# Side-chain swaps in a minibinder against a PilZ domain

The target is a PilZ domain-containing protein from Echinimonadaceae, and the sequence used here may be just one domain of it. The binder is an 80-residue helical miniprotein.

Target sequence: MITQGERRNFIRMSVDTPIRVKRLDSGDTISGTCQNLSATGLAVILSEPLKMGEEVEVFIDSTGDNIRPLEATATVLRMDPIEQDQYDVGFEITGYK

Starting binder sequence: EPEFIKELKALPFSPEQREALKKFIKEYEKIKNLSLDEQTERGMRFFNKLYKEYRNSKAAKQAVLAIRFSFMKHLQEEAQ

Predicted starting complex, target first:
């Protein structure tokens, strides 16, 4: 069956939604587009690179003015340059807020 | 009724967004007594389906994401 404590959800939602990524060490915010979501991770296209293993907060604006952004904490699992100013970054979600 | 459901019902959703929420609540009633792992798998499969169903409505897709985050937070809390 699935290994305990490290459940990988096999279902990925294909999305195309703006996302903001805040670096925990500096407080800097990077804008990007979320490409897909699973229960434990997300794939994002960012304009700037991140370091492997870096901790961040992620924010997705969900429904409009009266609803808070969706927020989670995450860790960088992979970082792949695509082209100038485009980086494909995979995150593991470490907590939902 | 769980707190996260009450919170979702209180959101200022449009009629189409409330339709999405009603569909989720029906699914949740079917899965709520399953293990947390099963609820996660069934929930993610359901959200993927619902997101595709509403692919032509930005507002409904946003509601699906909000419901998903609220559900995942609920499961995280239940695991504690």
């Amino acid at each position: 069956m699935i290994t305990q404590g490290e459940r990988r959800n096999f279902i990925r939602m294909s999305v195309d939604t703006p996302i903001r990524v805040k670096r925990l060490d500096s407080g800097d915010t990077i804008s990007g587009t979320c490409q897909n979501l699973s229960a434990t991770g997300l794939a994002v296209i960012l304009s700037e690179p991140l370091k492997m293993g870096e901790e961040v907060e992620v924010f997705i604006d969900s429904t409009g003015d009266n609803i808070r952004p969706l927020e989670a904490t995450a860790t960088v699992l992979r970082m792949d340059p695509i082209e100038q100013d485009q980086y494909d970054v995979g995150f593991e979600i470490t907590g939902y807020k | 009724e769980p707190e996260f459901i009450k919170e979702l019902k209180a959101l200022p959703f449009s009629p189409e967004q409330r339709e999405a929420l009603k569909k989720f609540i029906k699914e949740y009633e079917k899965i709520k007594n399953l293990s947390l792992d099963e609820q996660t798998e069934r929930g993610m499969r359901f959200f993927n389906k619902l997101y595709k169903e509403y692919r032509n409505s930005k507002a409904a897709k946003q509601a699906v994401l909000a419901i998903r985050f609220s559900f995942m937070k609920h499961l995280q809390e239940e695991a504690q």

The site combines strands and loops of the target: an N-terminal stretch including Ile11, Met13 and Val15, the segment from Leu37 to Ala39, the region from Ile60 to Glu71, and the C-terminal Gly95, Tyr96 and Lys97. The binder meets this surface with its third and fourth helices and an early loop.

All structures and binding changes here are computational predictions, not observations. Each design is made from the best design so far and compared with it, and swaps always refer to binder residues.

## Glu38Arg

Glu38Arg is predicted to be beneficial. This position in the binder's third helix has no lasting contact with the target as either glutamate or arginine, so the contacts do not explain the gain. Reversing the charge could alter longer-range electrostatics or the helix itself. Arg38 is carried forward.

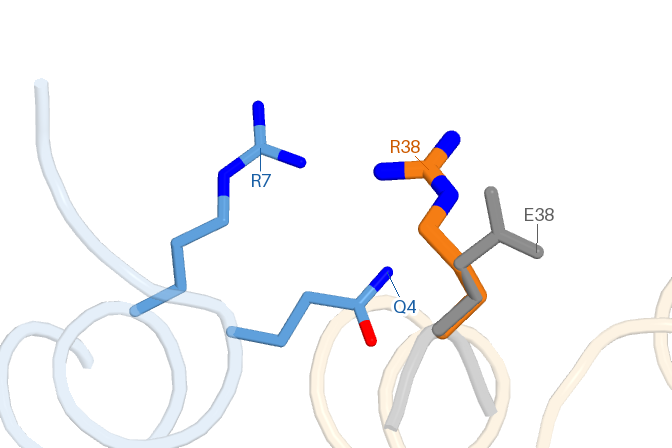
Glu38Arg with target Gln4 and Arg7, showing the old side chain in gray, the new one in orange and the target's residues in blue. The close-ups each come from a single predicted structure, whose polar contacts are dashed; the discussion ignores those that don't recur across predictions.

## Glu41Asp + Gln76Leu

With Glu41Asp + Gln76Leu, the modelled interface deteriorates. Glu41, in the third helix, rests against the target's Arg7 and Ile11, whereas the shorter aspartate only grazes Ile11. Gln76, in the fourth helix, lies against target Gly95 and hydrogen-bonds to the backbone of Tyr96. Leucine cannot form that bond and hardly reaches either residue. Either loss could be responsible, and neither swap is kept.

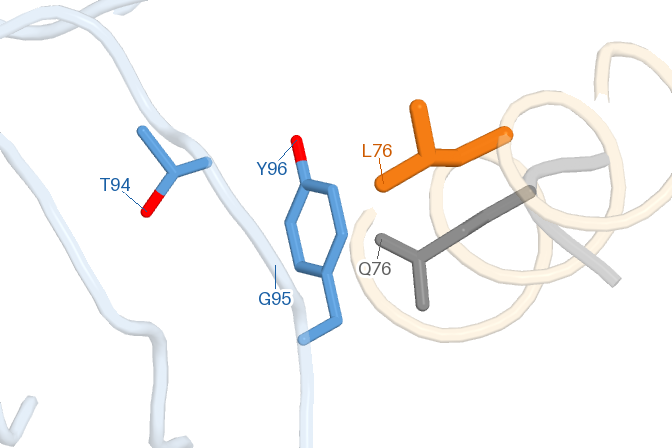
Gln76Leu beside target Thr94, Gly95 and Tyr96.

## Lys58Thr + Leu65Thr

The design carrying Lys58Thr + Leu65Thr is far less likely to bind, by the model. Lys58 only brushes the target's Thr63, while Leu65, in the fourth helix, sits against target Met13 and Thr17. The variant cannot be placed reliably on the target. Leu65 has more contact to lose, but the paired swaps leave the cause open, and both are dropped.

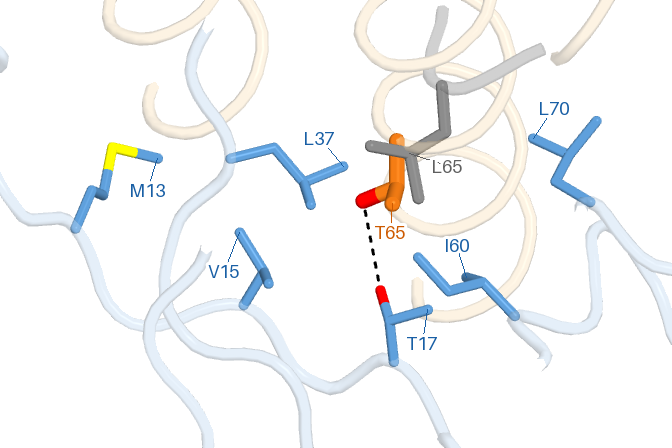
Leu65Thr among target Met13, Val15, Thr17, Leu37, Ile60 and Leu70.

## Tyr51Phe

Tyr51Phe is predicted to be strongly deleterious. Tyr51, in the third helix, lies against the target's Met13 and Val15. Phenylalanine keeps the ring and lacks only the hydroxyl, yet no dependable binding arrangement emerges. The hydroxyl therefore seems to matter, although these nonpolar contacts do not show why. Tyrosine stays.

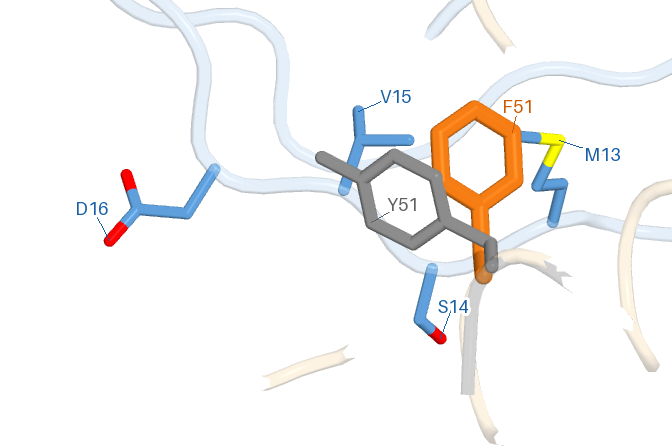
Tyr51Phe laid onto the earlier design's pose, next to target Met13, Ser14, Val15 and Asp16.

## Tyr51Lys + Phe69Tyr

The modelled interface deteriorates sharply with Tyr51Lys + Phe69Tyr, and the binder's position becomes uncertain. Lysine replaces the ring against target Met13 and Val15 with a flexible, charged chain. Phe69, in the fourth helix, nestles among the target's Ile60, Leu70, Glu71 and Tyr96, a largely nonpolar setting where an added hydroxyl may lack room or a partner. Either swap could do the damage, and both are discarded.

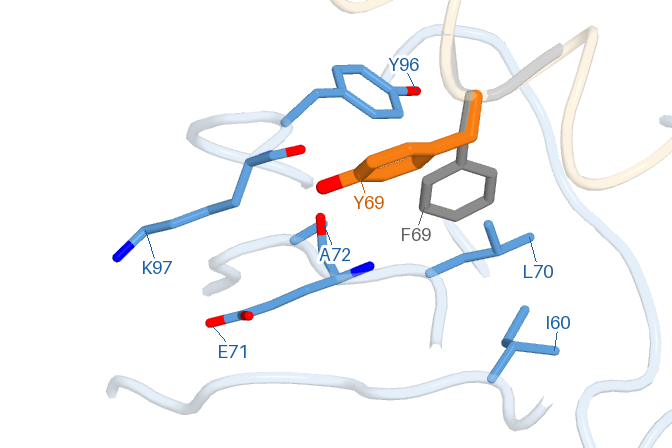
Phe69Tyr laid onto the earlier design's pose, with target Ile60, Leu70, Glu71 and Tyr96 around it.

## Glu41Asp + Gln62Lys

By the model, Glu41Asp + Gln62Lys makes binding much less likely. Asp41 again gives up the contact with target Arg7 and only skims Ile11. Gln62, in the fourth helix, lightly touches the target's Asp61, Ser62 and Thr63. Lysine brushes just the last two and forms no salt bridge with Asp61. These modest contact changes do not account for so large a setback. The best design so far is unchanged.

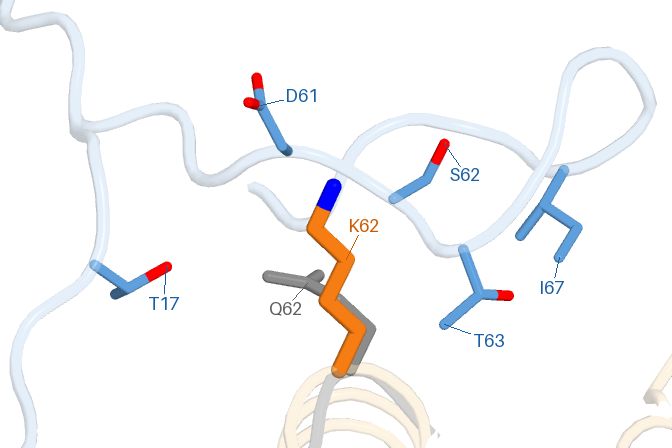
Gln62Lys near target Asp61, Ser62, Thr63 and Ile67.

## Pro12Ala + Lys73Gln

Pro12Ala + Lys73Gln is predicted to be highly deleterious. Pro12, in the binder's early loop, contacts the target's Asn66, and Lys73, in the fourth helix, lies along target Lys97. The model finds no convincing placement for the variant. Losing proline may loosen the loop, and glutamine is shorter than lysine and uncharged, but the two effects cannot be separated. Neither swap is retained.

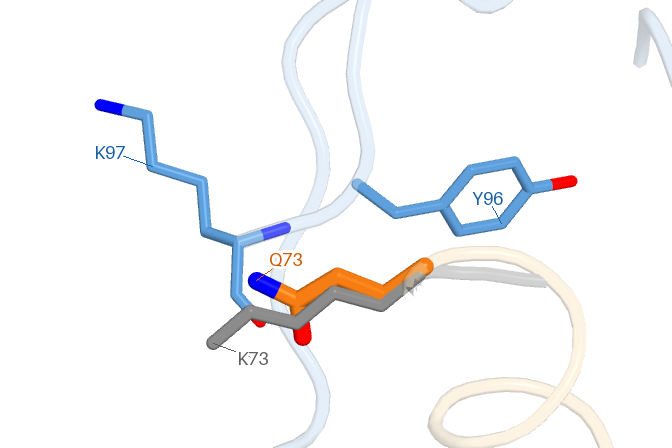
Lys73Gln laid onto the earlier design's pose, beside target Tyr96 and Lys97.

## Leu65Thr

Leu65Thr alone leaves the binder far less likely to bind, by the model, and without a reliable position on the target. This swap is thus enough to account for the earlier result with Lys58Thr. Threonine is shorter, more polar and less suited to a helix than leucine, so it probably cannot maintain the packing against target Met13 and Thr17. Leucine remains.

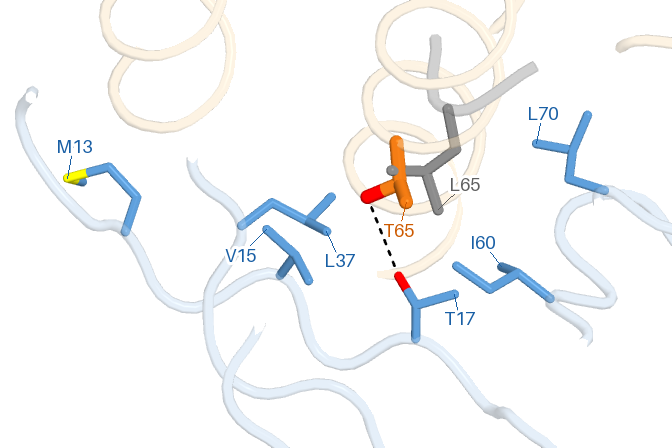
Leu65Thr with target Met13, Val15, Thr17, Leu37, Ile60 and Leu70 drawn around it.

## Phe69Asp + Lys73Arg

With Phe69Asp + Lys73Arg, the modelled interface deteriorates severely, and no trustworthy complex is obtained. Aspartate removes the ring from among the target's Ile60, Leu70 and Tyr96 and would bring a negative charge near its Glu71. That looks more disruptive than exchanging one long positive side chain for another beside target Lys97, though neither swap is tested alone. Both are set aside.

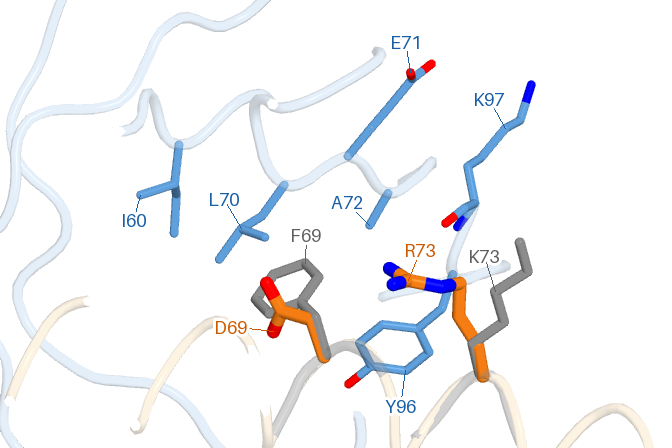
Phe69Asp + Lys73Arg laid onto the earlier design's pose, facing target Ile60, Leu70, Glu71, Tyr96 and Lys97.

## Ala66Asn

The prediction for Ala66Asn is strongly deleterious. Ala66, in the fourth helix, just reaches the target's Leu70. With asparagine the binder shifts on the target, and position 66 holds no stable contact. A larger, polar group may not fit where the helix approaches this leucine, so even a light contact can mark a position with little tolerance. Alanine is kept.

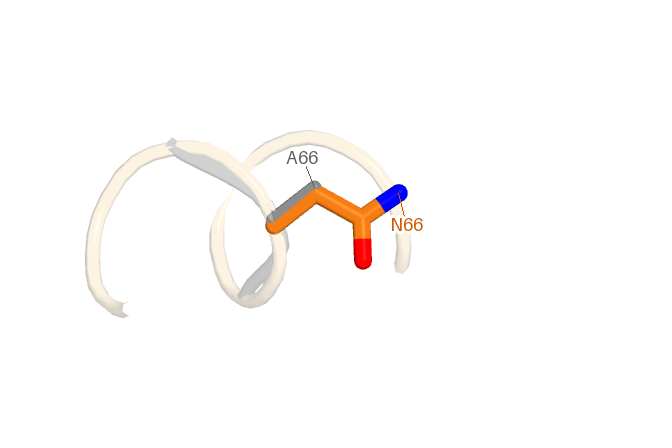
Ala66Asn with the old binder laid onto the new pose, where no target residue is close enough to be drawn.

## Met44Leu + Gln76Ile

Binding becomes much less likely with Met44Leu + Gln76Ile, according to the model, which cannot settle on a placement. Met44, in the third helix, fits against the target's Ile11 and Ala39, and branched leucine may not follow the same path. Isoleucine at 76, like leucine before it, has no side-chain group to hydrogen-bond with the backbone of target Tyr96. Both are plausible causes, and the pair is dropped.

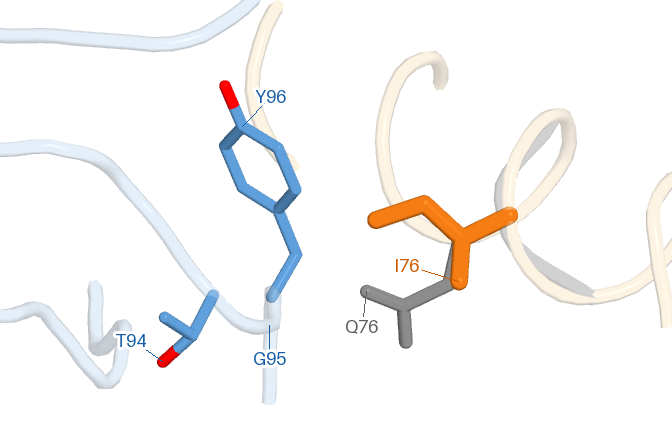
Gln76Ile laid onto the earlier design's pose, by target Thr94, Gly95 and Tyr96.

## Asn48Thr + Gln62Phe

The modelled interface improves greatly with Asn48Thr + Gln62Phe. Position 48, in the third helix, changes little: asparagine skims the target's Arg12, Met13 and Ser14, and threonine skims Arg12 and Met13. At 62, glutamine's glancing contacts give way to a ring seated against target Ile60, Asp61, Ser62, Ile67 and Leu70. Binder Ala66 also settles against Leu70.

Covering these isoleucine and leucine side chains with an aromatic ring is the likeliest source of the gain, although a contribution from Thr48 cannot be excluded. Both swaps join Arg38 in the best design so far.

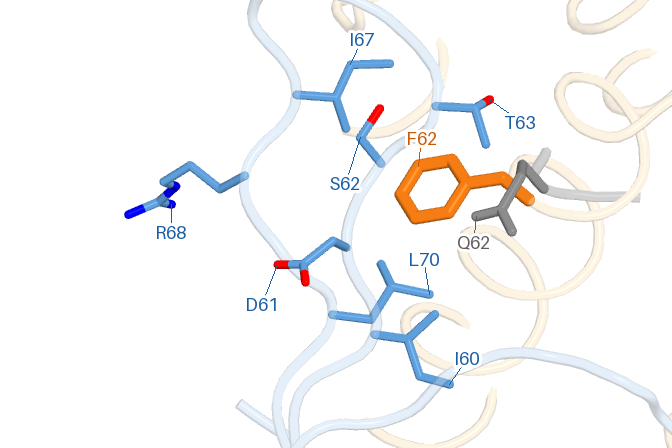
Gln62Phe among target Ile60, Asp61, Ser62, Ile67 and Leu70.

## Arg68Met + Gln76Glu

Arg68Met + Gln76Glu is predicted to be beneficial. Binder Arg68, in the fourth helix, contacts the target's Leu37 and hydrogen-bonds to Tyr96 and the backbone of Ser38. Methionine keeps only the Leu37 contact. Glu76 preserves the hydrogen bond to the target's Tyr96 backbone and also rests against Gly95 and Tyr96. Meanwhile, target Met13 gains contact with binder Thr48 and loses it with Leu65.

Arginine's hydrogen bonds are evidently dispensable here, perhaps because they scarcely repay the cost of partly burying a charge. The credit cannot be divided between the swaps, and both are carried forward.

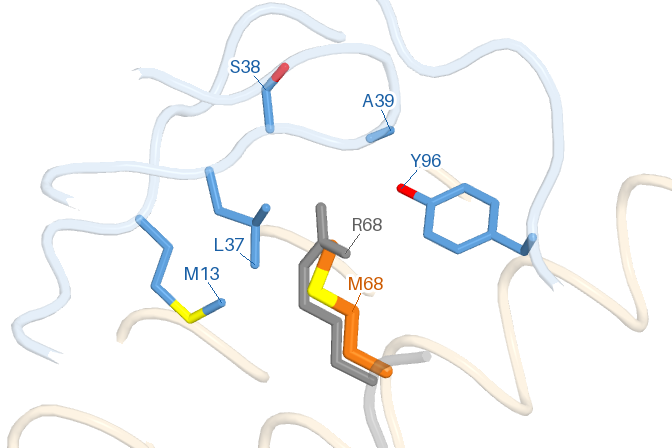
Arg68Met beside target Met13, Leu37, Ser38, Ala39 and Tyr96.

## Arg45His

Arg45His is neutral in the prediction. Arg45, in the third helix, lies against the target's Glu6 and Ile11, while histidine makes only slight contact with Ile11. Since that loss costs nothing evident, these contacts probably contribute little. The best design so far retains arginine.

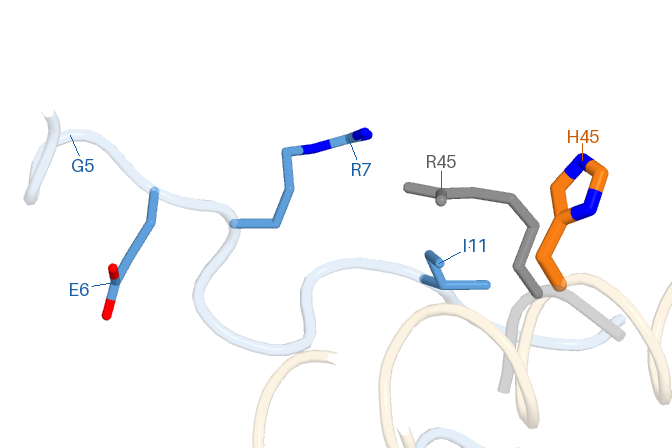
Arg45His near target Glu6, Arg7 and Ile11.

## Phe13Asn + Gln17Arg

With Phe13Asn + Gln17Arg, the design is about as likely to bind as before, by the model. Binder Phe13, in the early loop, covers the target's Ile67, and asparagine loses that contact. In the second helix, Gln17 only grazes target Asp65, whereas arginine forms a salt bridge with it and leans on Ile67. Binder Leu11 also reaches Ile67, and binder Asp37 gains a salt bridge with target Arg8. Gains and losses may cancel, and the swaps are not adopted.

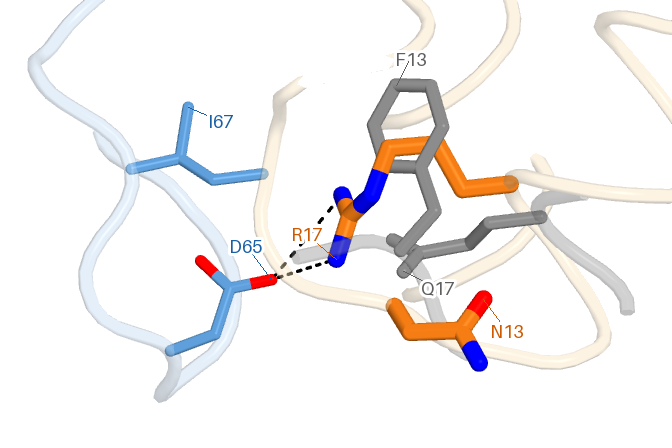
Gln17Arg and Phe13Asn with target Asp65 and Ile67.

## Glu41Ala + Met68Phe

The modelled interface holds level with Glu41Ala + Met68Phe. Glu41 by now only brushes the target's Glu6, Arg7 and Ile11, and alanine contacts Arg8 instead. Phe68 keeps methionine's contact with target Leu37 and extends to Met13 and Tyr96. Binder Met44 also picks up target Arg12, and Leu65 regains Met13. There appears to be room for a ring at 68, but the extra contact brings no net predicted benefit, so neither swap is kept.

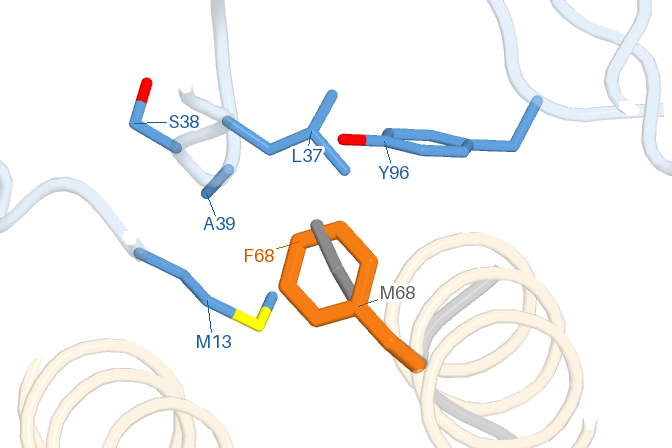
Met68Phe among target Met13, Leu37, Ser38, Ala39 and Tyr96.

## Phe62Met + Leu65His

Phe62Met + Leu65His is predicted to be deleterious. Met62 contacts the target's Ile60 and Thr63 but loses the ring's hold on Asp61, Ser62, Ile67 and Leu70. His65 keeps leucine's contact with target Thr17, adds a hydrogen bond to it and reaches Val15. Binder Tyr51 also bonds to Thr17, while Phe47 and Thr48 come away from target Met13. The new hydrogen bonds seem not to compensate for the lost nonpolar packing, and both swaps are discarded.

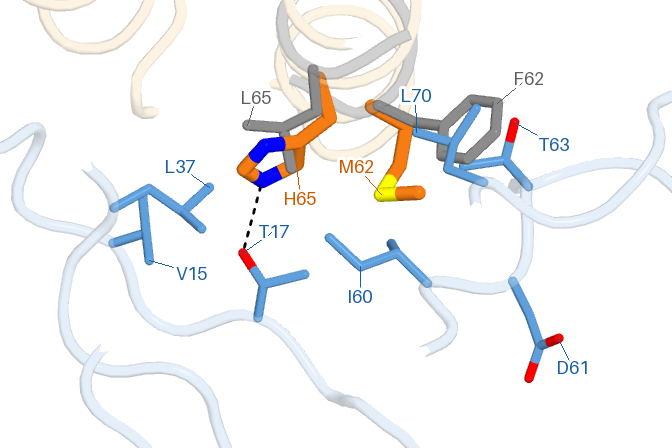
Phe62Met + Leu65His facing target Val15, Thr17, Ile60, Thr63 and Leu70.

## Glu41Asp + Met68Ile

By the model, Glu41Asp + Met68Ile makes binding neither more nor less likely. Asp41 trades glutamate's faint contacts for equally faint ones with the target's Asn9 and Ile11. Ile68 stays against target Leu37 and adds Met13. Elsewhere, binder Leu65 gains target Ile60, and Phe47 loses Met13. Position 68 seems to accept nonpolar side chains of quite different shapes. The best design so far stands.

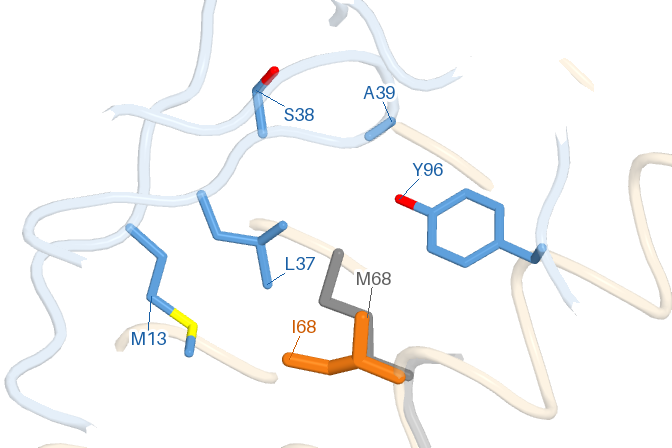
Met68Ile next to target Met13, Leu37 and Tyr96.

## Glu41Asp + Ala59Glu

Glu41Asp + Ala59Glu is predicted to be neutral. Asp41 again just grazes the target's Asn9 and Ile11, and position 59, in the fourth helix, only skims target Thr63 as either alanine or glutamate. Neither swap is adopted. The tolerance for Asp41 suggests that Gln76Leu and Gln62Lys drove the earlier setbacks in which it took part, although the binder has changed since then.

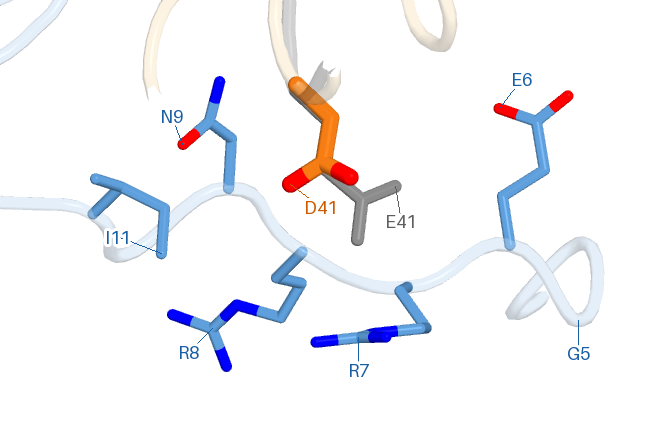
Glu41Asp near target Glu6, Arg7, Asn9 and Ile11.

## The final design

The best design overall carries Glu38Arg + Asn48Thr + Gln62Phe + Arg68Met + Gln76Glu. By the model, it is far more likely to bind than the starting design, and its interface is predicted with confidence.

Final binder sequence: EPEFIKELKALPFSPEQREALKKFIKEYEKIKNLSLDRQTERGMRFFTKLYKEYRNSKAAKFAVLAIMFSFMKHLEEEAQ

In this complex, binder Tyr51 hydrogen-bonds to the target's Asp16, offering a possible reason why phenylalanine substitutes so poorly. Binder Lys61 forms a salt bridge with the same aspartate.

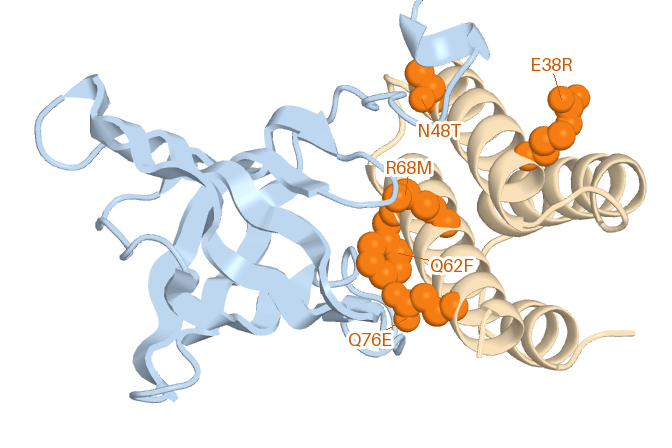
The whole final complex, with the target in pale blue, the binder in pale orange and the side chains that differ from the start as orange spheres.

## What this target wants from a binder

The predictions favor a largely nonpolar face on the binder's fourth helix. Phenylalanines at 62 and 69 cover the target's Ile60 and Leu70, with Phe62 extending to Ile67 and Phe69 to Tyr96, though the evidence for both comes from paired swaps. Leucine is favored at 65 and a small alanine at 66. Against target Leu37, position 68 accommodates methionine, phenylalanine or isoleucine, and binder Met72 adjoins target Ala39 and Tyr96.

On the third helix, the favored designs keep Met44 against target Ile11 and Ala39, and Tyr51, hydroxyl included, by Met13, Val15 and Asp16. At 76, they have glutamate or glutamine, each able to hydrogen-bond to the target's Tyr96 backbone. Arginine is favored over glutamate at 38 despite making no lasting contact, while binder positions 41, 45 and 59 appear more forgiving.

The predictions argue most directly against Tyr51Phe, Leu65Thr and Ala66Asn. Paired swaps also caution against lysine at 51 or 62, polar groups at 69, branched nonpolar residues at 76, and changing Pro12 and Lys73 together. Overall, the model favors keeping the target's nonpolar patches covered, and added hydrogen bonds or salt bridges bring no net predicted gain in the designs that give up packing for them.